The starting design was a 116-residue nanobody against a signal peptidase from Acinetobacter. It sat with its CDR3 loop across a largely hydrophobic patch of target strands and CDR1 alongside. All structures and binding effects described here were computed, not measured.

Target sequence: MIKKVLFLVFLGLTISSVQAFDKNQVDLDKEFWGTWTLYNPQTKCTEVFNFKKPGAFIYQVNKKQLVGDFAVVRSNSSGLDLLMMNVKTDNKLEGCVGDQQDYSNVNIQLALKWTSPKRAEVCTDAEAKQCSGLFLMKSK

Starting nanobody: QLQLVESGGGLVQAGGSMRLSCAASGSISNYRMGWHRQAPGKQRELVAAISNGRTYYDDSVKGRFTISRDNTKNTVYLQMNSLKVEDTAVYYCARPSPILDGLYYWGQGTQVTVSS

In silico complex, binder last:
Amino acid sequence: MIKKVLFLVFLGLTISSVQAFDKNQVDLDKEFWGTWTLYNPQTKCTEVFNFKKPGAFIYQVNKKQLVGDFAVVRSNSSGLDLLMMNVKTDNKLEGCVGDQQDYSNVNIQLALKWTSPKRAEVCTDAEAKQCSGLFLMKSK
Amino acid sequence: QLQLVESGGGLVQAGGSMRLSCAASGSISNYRMGWHRQAPGKQRELVAAISNGRTYYDDSVKGRFTISRDNTKNTVYLQMNSLKVEDTAVYYCARPSPILDGLYYWGQGTQVTVSS
């Protein structure tokens, strides 16, 4: 045990700290636009996001569609970015779990924990205290 | 950032009553709000839920528990009557996410302890 700790300390003279993916490698102005998908293995559903210039989104799951405006905000205080969506319309059709709640005029705030320029875990808070284990992945 | 804060828990004798509150920092009117509970050594389970015009109760609490909400105060309530020792648990308020089916925003929970 002590020898392994001392070995790591000596290697630490050149070791960069082991860190999560550096989100500054993600160029939000280039990479975020387009189609992103998320597969939920518990529900067996794929959720599709289309982020369109200059700031519109379309979300689809099963028959349900949400349409509105979005912004992605780079946080200076955490390793996460914020995805903010203002839903304008909900077609009120069935989503994956059969809930037909009307989400017109709601605001959604999620946090993105980047693992690559094309992959992020979705969390409900910017401090990553409640992360989903679900990943938003760029299609092309 | 949505915050959910539960209150009203504590110690109560079997047969007694208790009312839990969940204050939300944002609107709840568009959501199917829920109370869940987690007893020691058990998985978290849905106890009651409320949406527009509909309520749900787990069979173990039907007739004893009542869920309600006040949308103007962004608050959800759970009235618990005829409490039993097996109702002892941490009670959590939950709001679903509009996207990512099955994703919930949770409060920190409030302890309910029912003594015999």

Numbering runs sequentially along each chain, not by an antibody scheme. In CDR3, Pro98 lay against target Tyr103 and Ile108, Ile99 against target Phe49, Tyr59, Ile108 and Leu110, and Leu100 against target Leu38 and Val122. Binder Asp101 hydrogen-bonded to the backbone of target Cys96 and Val97, close to the like charge of target Glu47. Binder Leu103 and Tyr105 rested on target Thr124, while Asn30 and Tyr31 of CDR1 met target Asp102 and Tyr103, respectively.

## Step 1: Leu100Asn and Tyr105Gln

Predicted binding by the Leu100Asn/Tyr105Gln variant trailed that of the starting design, the initial baseline. Both mutations put polar amides where larger side chains had covered target Leu38, Val122 and Thr124. Lost packing was a plausible cause, but the variant could not be placed reliably.

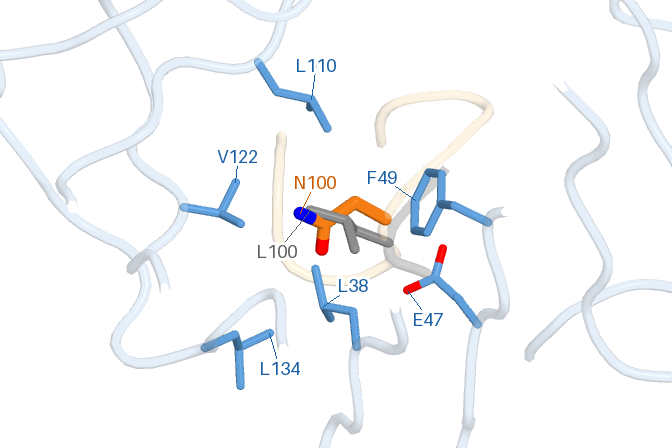
Leu100Asn near target Leu38, Glu47 and Val122, with the old side chain gray, the new one orange and target residues blue. Each close-up shows one of several predicted models, with close polar atoms joined by dashes; the text follows the consensus of the predictions, so the two can differ.

## Step 2: Leu100Phe and Asp101Gly

What Leu100Phe with Asp101Gly did to modelled binding was reduce it. The new arrangement was uncertain. Phenylalanine may have been too bulky beside target Leu38 and Val122, and glycine had no side chain to bond with the backbone of target Cys96 and Val97.

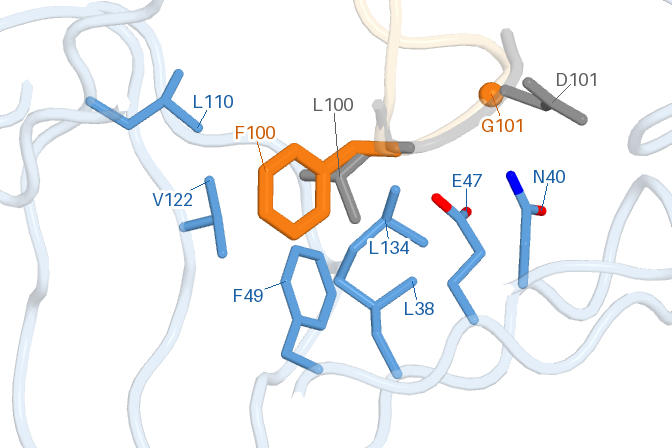
Leu100Phe and Asp101Gly near target Leu38, Asn40, Glu47 and Val122.

## Step 3: Arg32Ile and Tyr105Phe

The Arg32Ile/Tyr105Phe variant was predicted to be strongly affinity-lowering. Binder Arg32 had only grazed target Asp99 and Gln101, whereas binder Tyr105 had bonded to the backbone of target Gln109 through a hydroxyl that phenylalanine lacks. Either change could have mattered, and no dependable pose emerged.

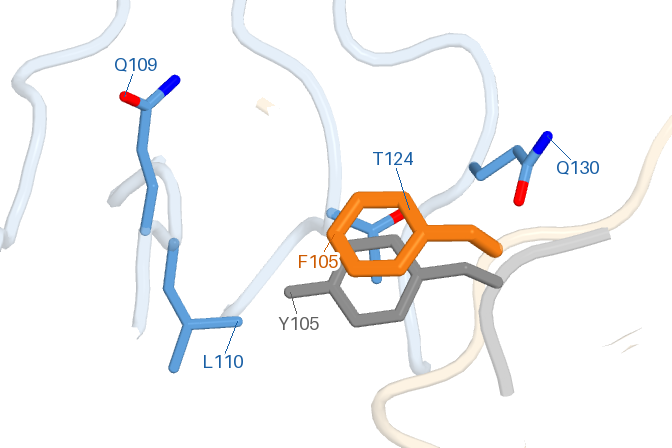
Tyr105Phe, laid onto the baseline pose, near target Gln109 and Thr124.

## Step 4: Ile99Gln and Leu100Asn

Carrying Ile99Gln and Leu100Asn, the modelled complex appeared far less stable than the baseline. Its geometry was unresolved, but the old side chains had covered the target's hydrophobic patch, including Leu38, Phe49 and Ile108. Burying amides there would probably cost hydrogen bonds to water with little in return.

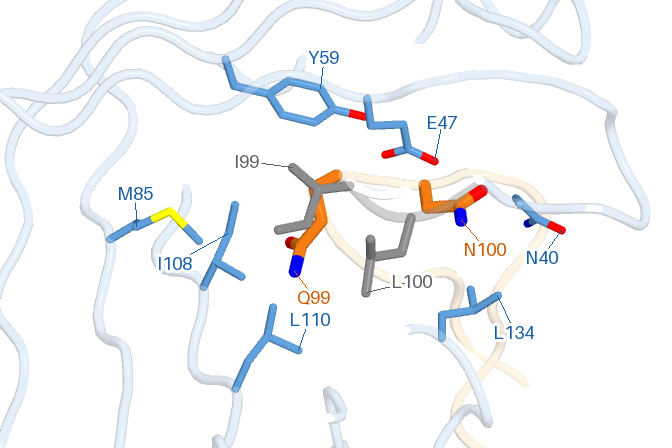
Ile99Gln and Leu100Asn, laid onto the baseline pose, near target Glu47, Tyr59 and Ile108.

## Step 5: Asn30Met, Arg32Thr and Leu100Lys

When it came to Asn30Met, Arg32Thr and Leu100Lys, predicted binding got much worse. Methionine could not keep the hydrogen bond from binder Asn30 to the backbone of target Asp102, and lysine brought a charge to a nonpolar site. Without a trustworthy pose, both explanations remained inferences.

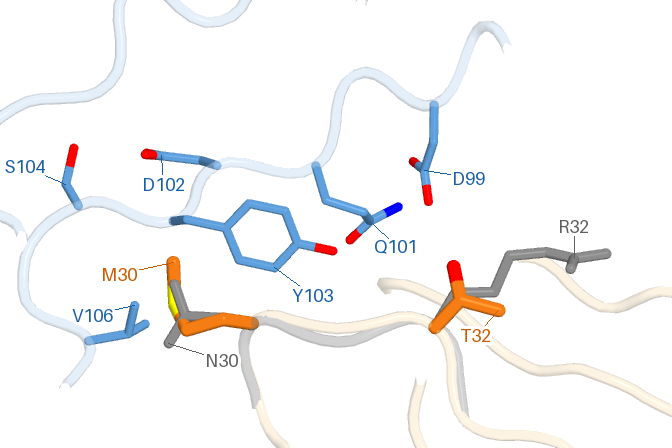
Asn30Met and Arg32Thr, laid onto the baseline pose, near target Asp99, Asp102 and Val106.

## Step 6: Asn52Ser, Leu100Pro and Asp101Glu

Predicted binding by the Asn52Ser/Leu100Pro/Asp101Glu variant far surpassed that of the start, making it the new baseline. Glutamate, one methylene longer than aspartate, kept the old hydrogen bonds, formed a salt bridge with target Lys64 and reached target Val61 and Gly95, though it stayed near target Glu47. Proline retained contact with target Leu38 and Val122 but, lacking an amide hydrogen, lost leucine's backbone bond to target Glu47. Serine merely brushed target Gln101.

Elsewhere, binder Arg32 settled against target Asp99, and binder Ile99 reached target Leu66 and Met85. The longer acid offered the likeliest explanation, although it was not tested alone.

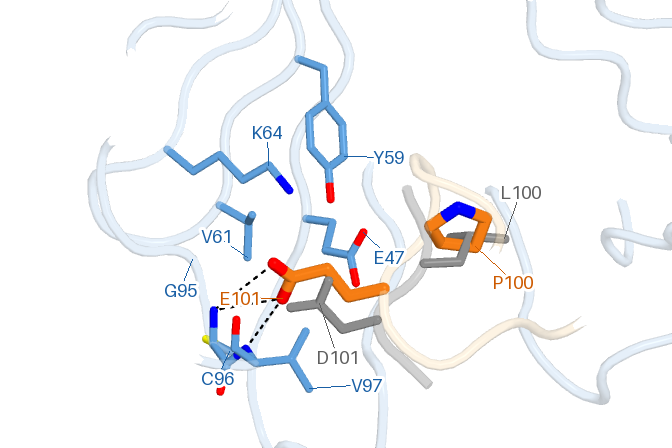
Asp101Glu and Leu100Pro near target Glu47, Lys64, Cys96 and Val97.

## Step 7: Leu103Asn and Tyr104Gln

The computed effect of Leu103Asn with Tyr104Gln was to reduce binding relative to the new baseline. Asparagine bonded to the backbone of target Thr124 but lost target Ser132, and glutamine made no lasting contact. The nanobody also shifted, and CDR1 traded contacts with target Asp102 and Tyr103 for others with Gln101 and Asn107. The new bonds apparently did not repay the losses.

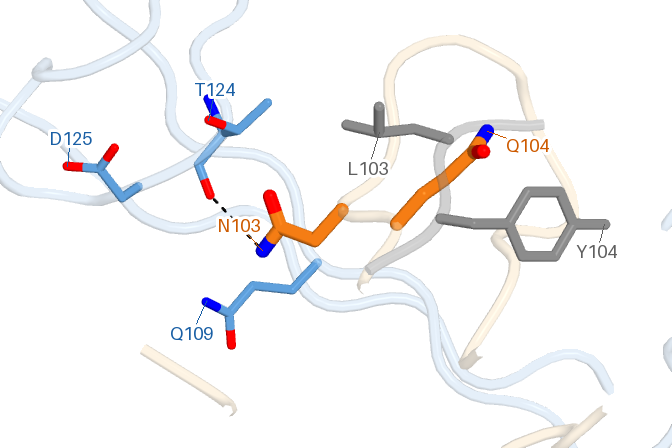
Leu103Asn and Tyr104Gln near target Gln109, Thr124 and Asp125, with the old binder laid onto the new pose.

## Step 8: Arg32Gly and Pro100Leu

The Arg32Gly/Pro100Leu variant was computed to be affinity-lowering. Leucine regained the backbone bond to target Glu47 and added contact with target Leu110 and Leu134. However, glycine gave up target Asp99, and binder Ile99 moved off target Leu66 and Met85. Either loss may have outweighed the fuller packing.

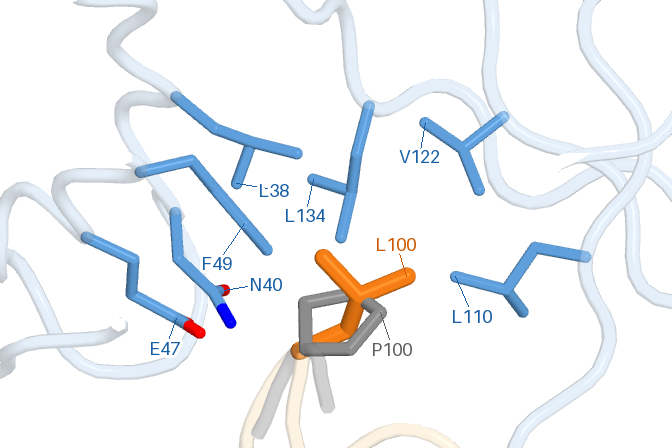
Pro100Leu near target Leu38, Glu47, Leu110 and Leu134.

## Step 9: Ser97Ala, Pro98Leu and Tyr105Pro

With Ser97Ala, Pro98Leu and Tyr105Pro, the predicted complex appeared much less stable than the baseline. No convincing placement was found. Binder Ser97 had scarcely met the target, but Pro98 and Tyr105 had both packed against it. Because proline restricts the backbone, removing one and adding another may also have reshaped CDR3.

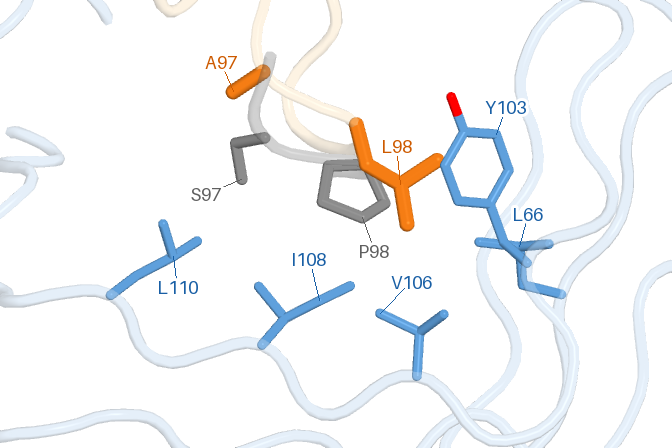
Pro98Leu and Ser97Ala near target Tyr103, Ile108 and Leu110.

## Step 10: Ser97Tyr, Glu101Gly and Leu103Tyr

As for Ser97Tyr, Glu101Gly and Leu103Tyr, modelled binding got far worse. Glycine removed the carboxylate that had engaged target Lys64, Cys96 and Val97, and the tyrosines may have crowded the interface. The structure was too uncertain to check this.

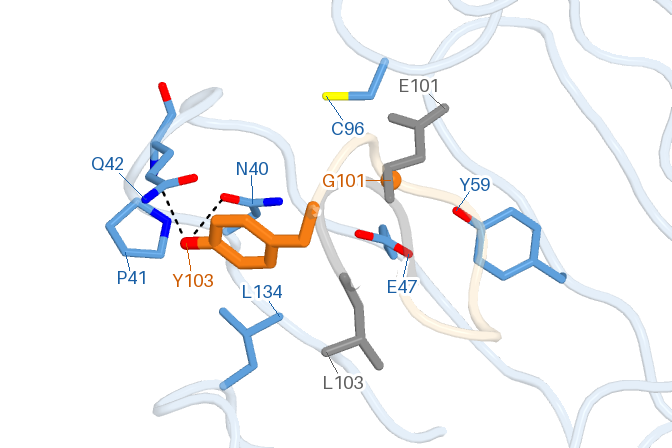
Glu101Gly and Leu103Tyr near target Asn40, Glu47 and Cys96.

## Step 11: Ile99Val and Pro100Val

Computed binding by the Ile99Val/Pro100Val variant far surpassed that of the baseline, and both mutations were carried forward. Binder Val99 kept target Phe49, Tyr59 and Ile108 while giving up Phe57, Leu66 and Met85. Binder Val100 kept target Leu38, lost Val122 and restored the backbone bond to Glu47. New hydrogen bonds joined the backbone of binder Pro98 to target Lys64, and binder Gln1 to the backbone of target Ala126.

Side-chain packing had thus become less extensive. Valine is compact and favors an extended backbone, so the pair may have seated the loop better for hydrogen bonding.

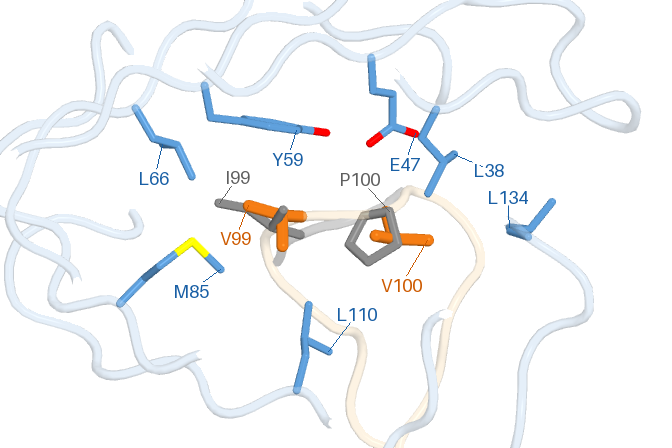
Ile99Val and Pro100Val near target Leu38, Glu47, Tyr59 and Met85.

## Step 12: Arg32Lys and Val100Leu

What Arg32Lys with Val100Leu did to predicted binding was weaken it. Leucine added contacts with target Phe49 and Val122 and a backbone bond to target Tyr59, while lysine, despite its charge, lost target Asp99. As in step 8, losing arginine could not be separated from introducing leucine.

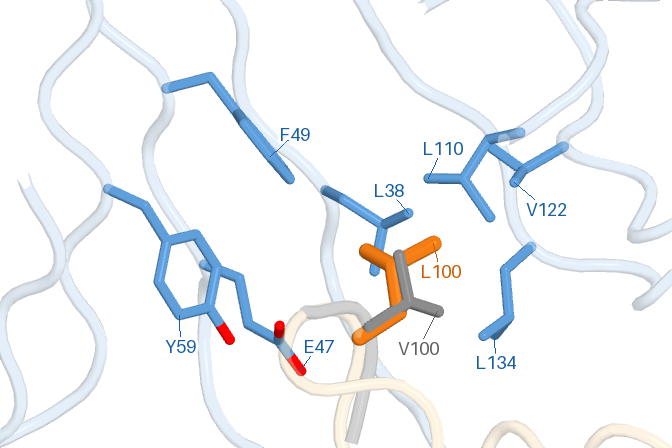
Val100Leu near target Leu38, Phe49, Tyr59 and Val122.

## Step 13: Ser97Leu and Val99Ile

The Ser97Leu/Val99Ile variant was predicted to lower affinity sharply. Leucine lay against target Leu110 and Thr124, where serine had made little contact, and isoleucine added target Met85 and Leu110. These gains did not explain the result, though crowding of the loop was possible.

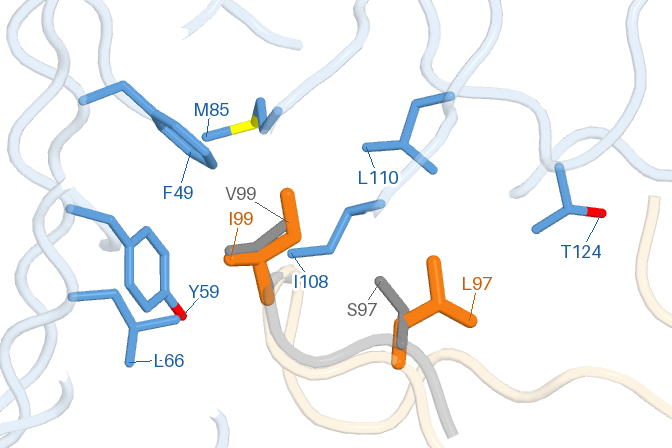
Val99Ile and Ser97Leu near target Phe49, Met85, Leu110 and Thr124.

## Step 14: Ser51Arg and Leu103Tyr

Carrying Ser51Arg and Leu103Tyr, the computed complex appeared less stable than the baseline. Arginine leaned on target Gln101, and tyrosine bonded to the backbone of target Gln130 and Ser132. Binder Arg32, however, lost target Asp99, perhaps displaced by the new positive charge.

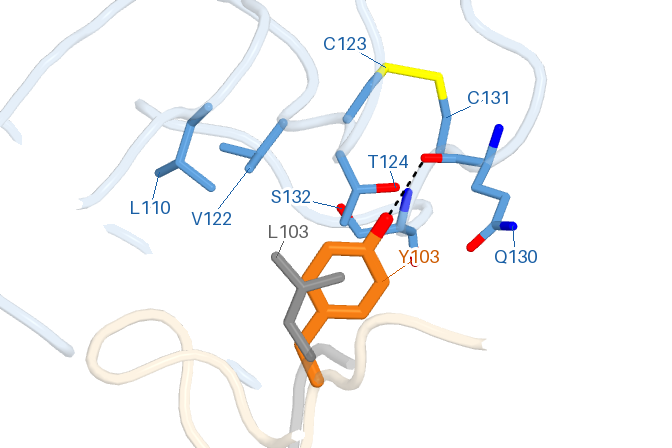
Leu103Tyr near target Thr124, Gln130 and Ser132.

## Step 15: Arg54Leu, Tyr104Thr and Tyr105Ser

With Arg54Leu, Tyr104Thr and Tyr105Ser, expected binding got much worse. Binder Arg54 and Tyr104 had been marginal contacts, which cast suspicion on position 105, where serine lost both the bond to target Gln109 and the packing against target Thr124. CDR1 also changed partners, and binder Gln1 lost its bond to target Ala126.

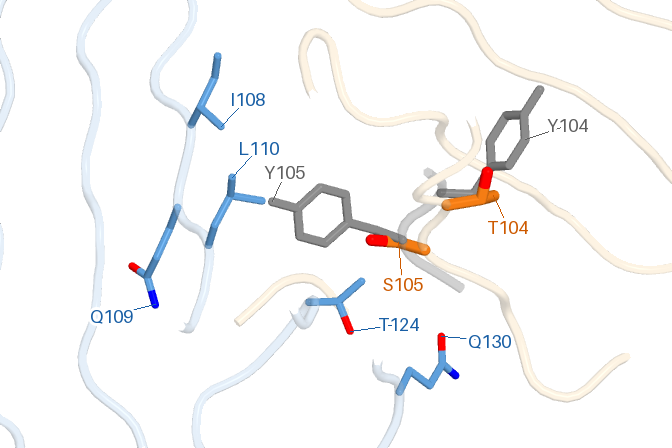
Tyr105Ser and Tyr104Thr near target Gln109, Thr124 and Gln130.

## Step 16: Val100Arg, Glu101Gln and Tyr104Gln

Predicted binding by the Val100Arg/Glu101Gln/Tyr104Gln variant trailed far behind the baseline. Its pose was indeterminate. Arginine probably suited the nonpolar site at target Leu38 poorly, and neutral glutamine at binder position 101 could not preserve the salt bridge to target Lys64.

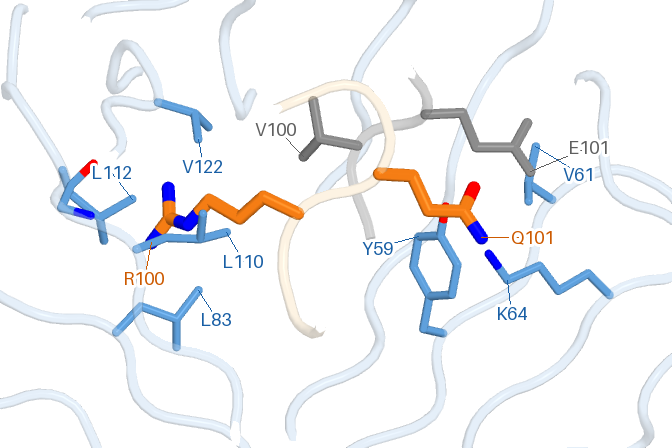
Glu101Gln and Val100Arg, laid onto the baseline pose, near target Tyr59, Lys64 and Val122.

## What the predictions favored

The best design came from step 11 and was predicted to bind far better than the start, from which it differed by Asn52Ser, Ile99Val, Leu100Val and Asp101Glu.

Final nanobody: QLQLVESGGGLVQAGGSMRLSCAASGSISNYRMGWHRQAPGKQRELVAAISSGRTYYDDSVKGRFTISRDNTKNTVYLQMNSLKVEDTAVYYCARPSPVVEGLYYWGQGTQVTVSS

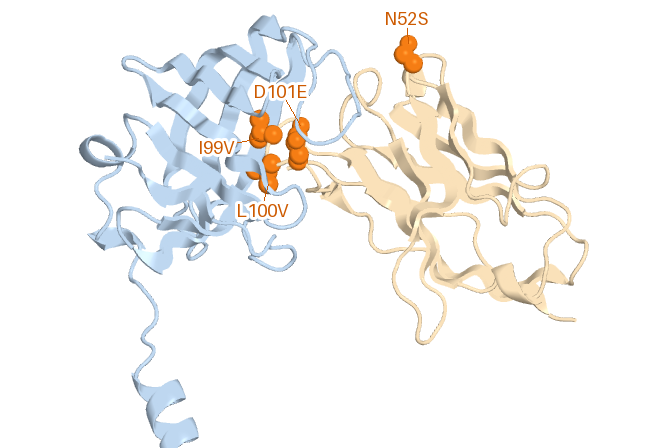
The final complex, with the target pale blue, the binder pale orange and side chains that differ from the start as orange spheres.

Every step combined mutations, so preferences at single positions remained inferences. Binder residues 98 to 101 carried the core of the interface. The predictions favored proline at 98, compact valines at 99 and 100 against the target's hydrophobic strands, and glutamate at 101, long enough to reach both target Lys64 and the backbone of Cys96 and Val97. Around this core, they favored keeping binder Leu103 and Tyr105 on target Thr124, binder Asn30 bonded to target Asp102, and binder Arg32 against target Asp99.

They disfavored variants with polar, charged or aromatic side chains at binder position 100, an amide at 99, no acid at 101, added bulk at 97, or a replacement for Tyr105. At the center of this interface, the predictions favored compact side chains with intact backbone hydrogen bonds over larger ones that simply touched more of the target.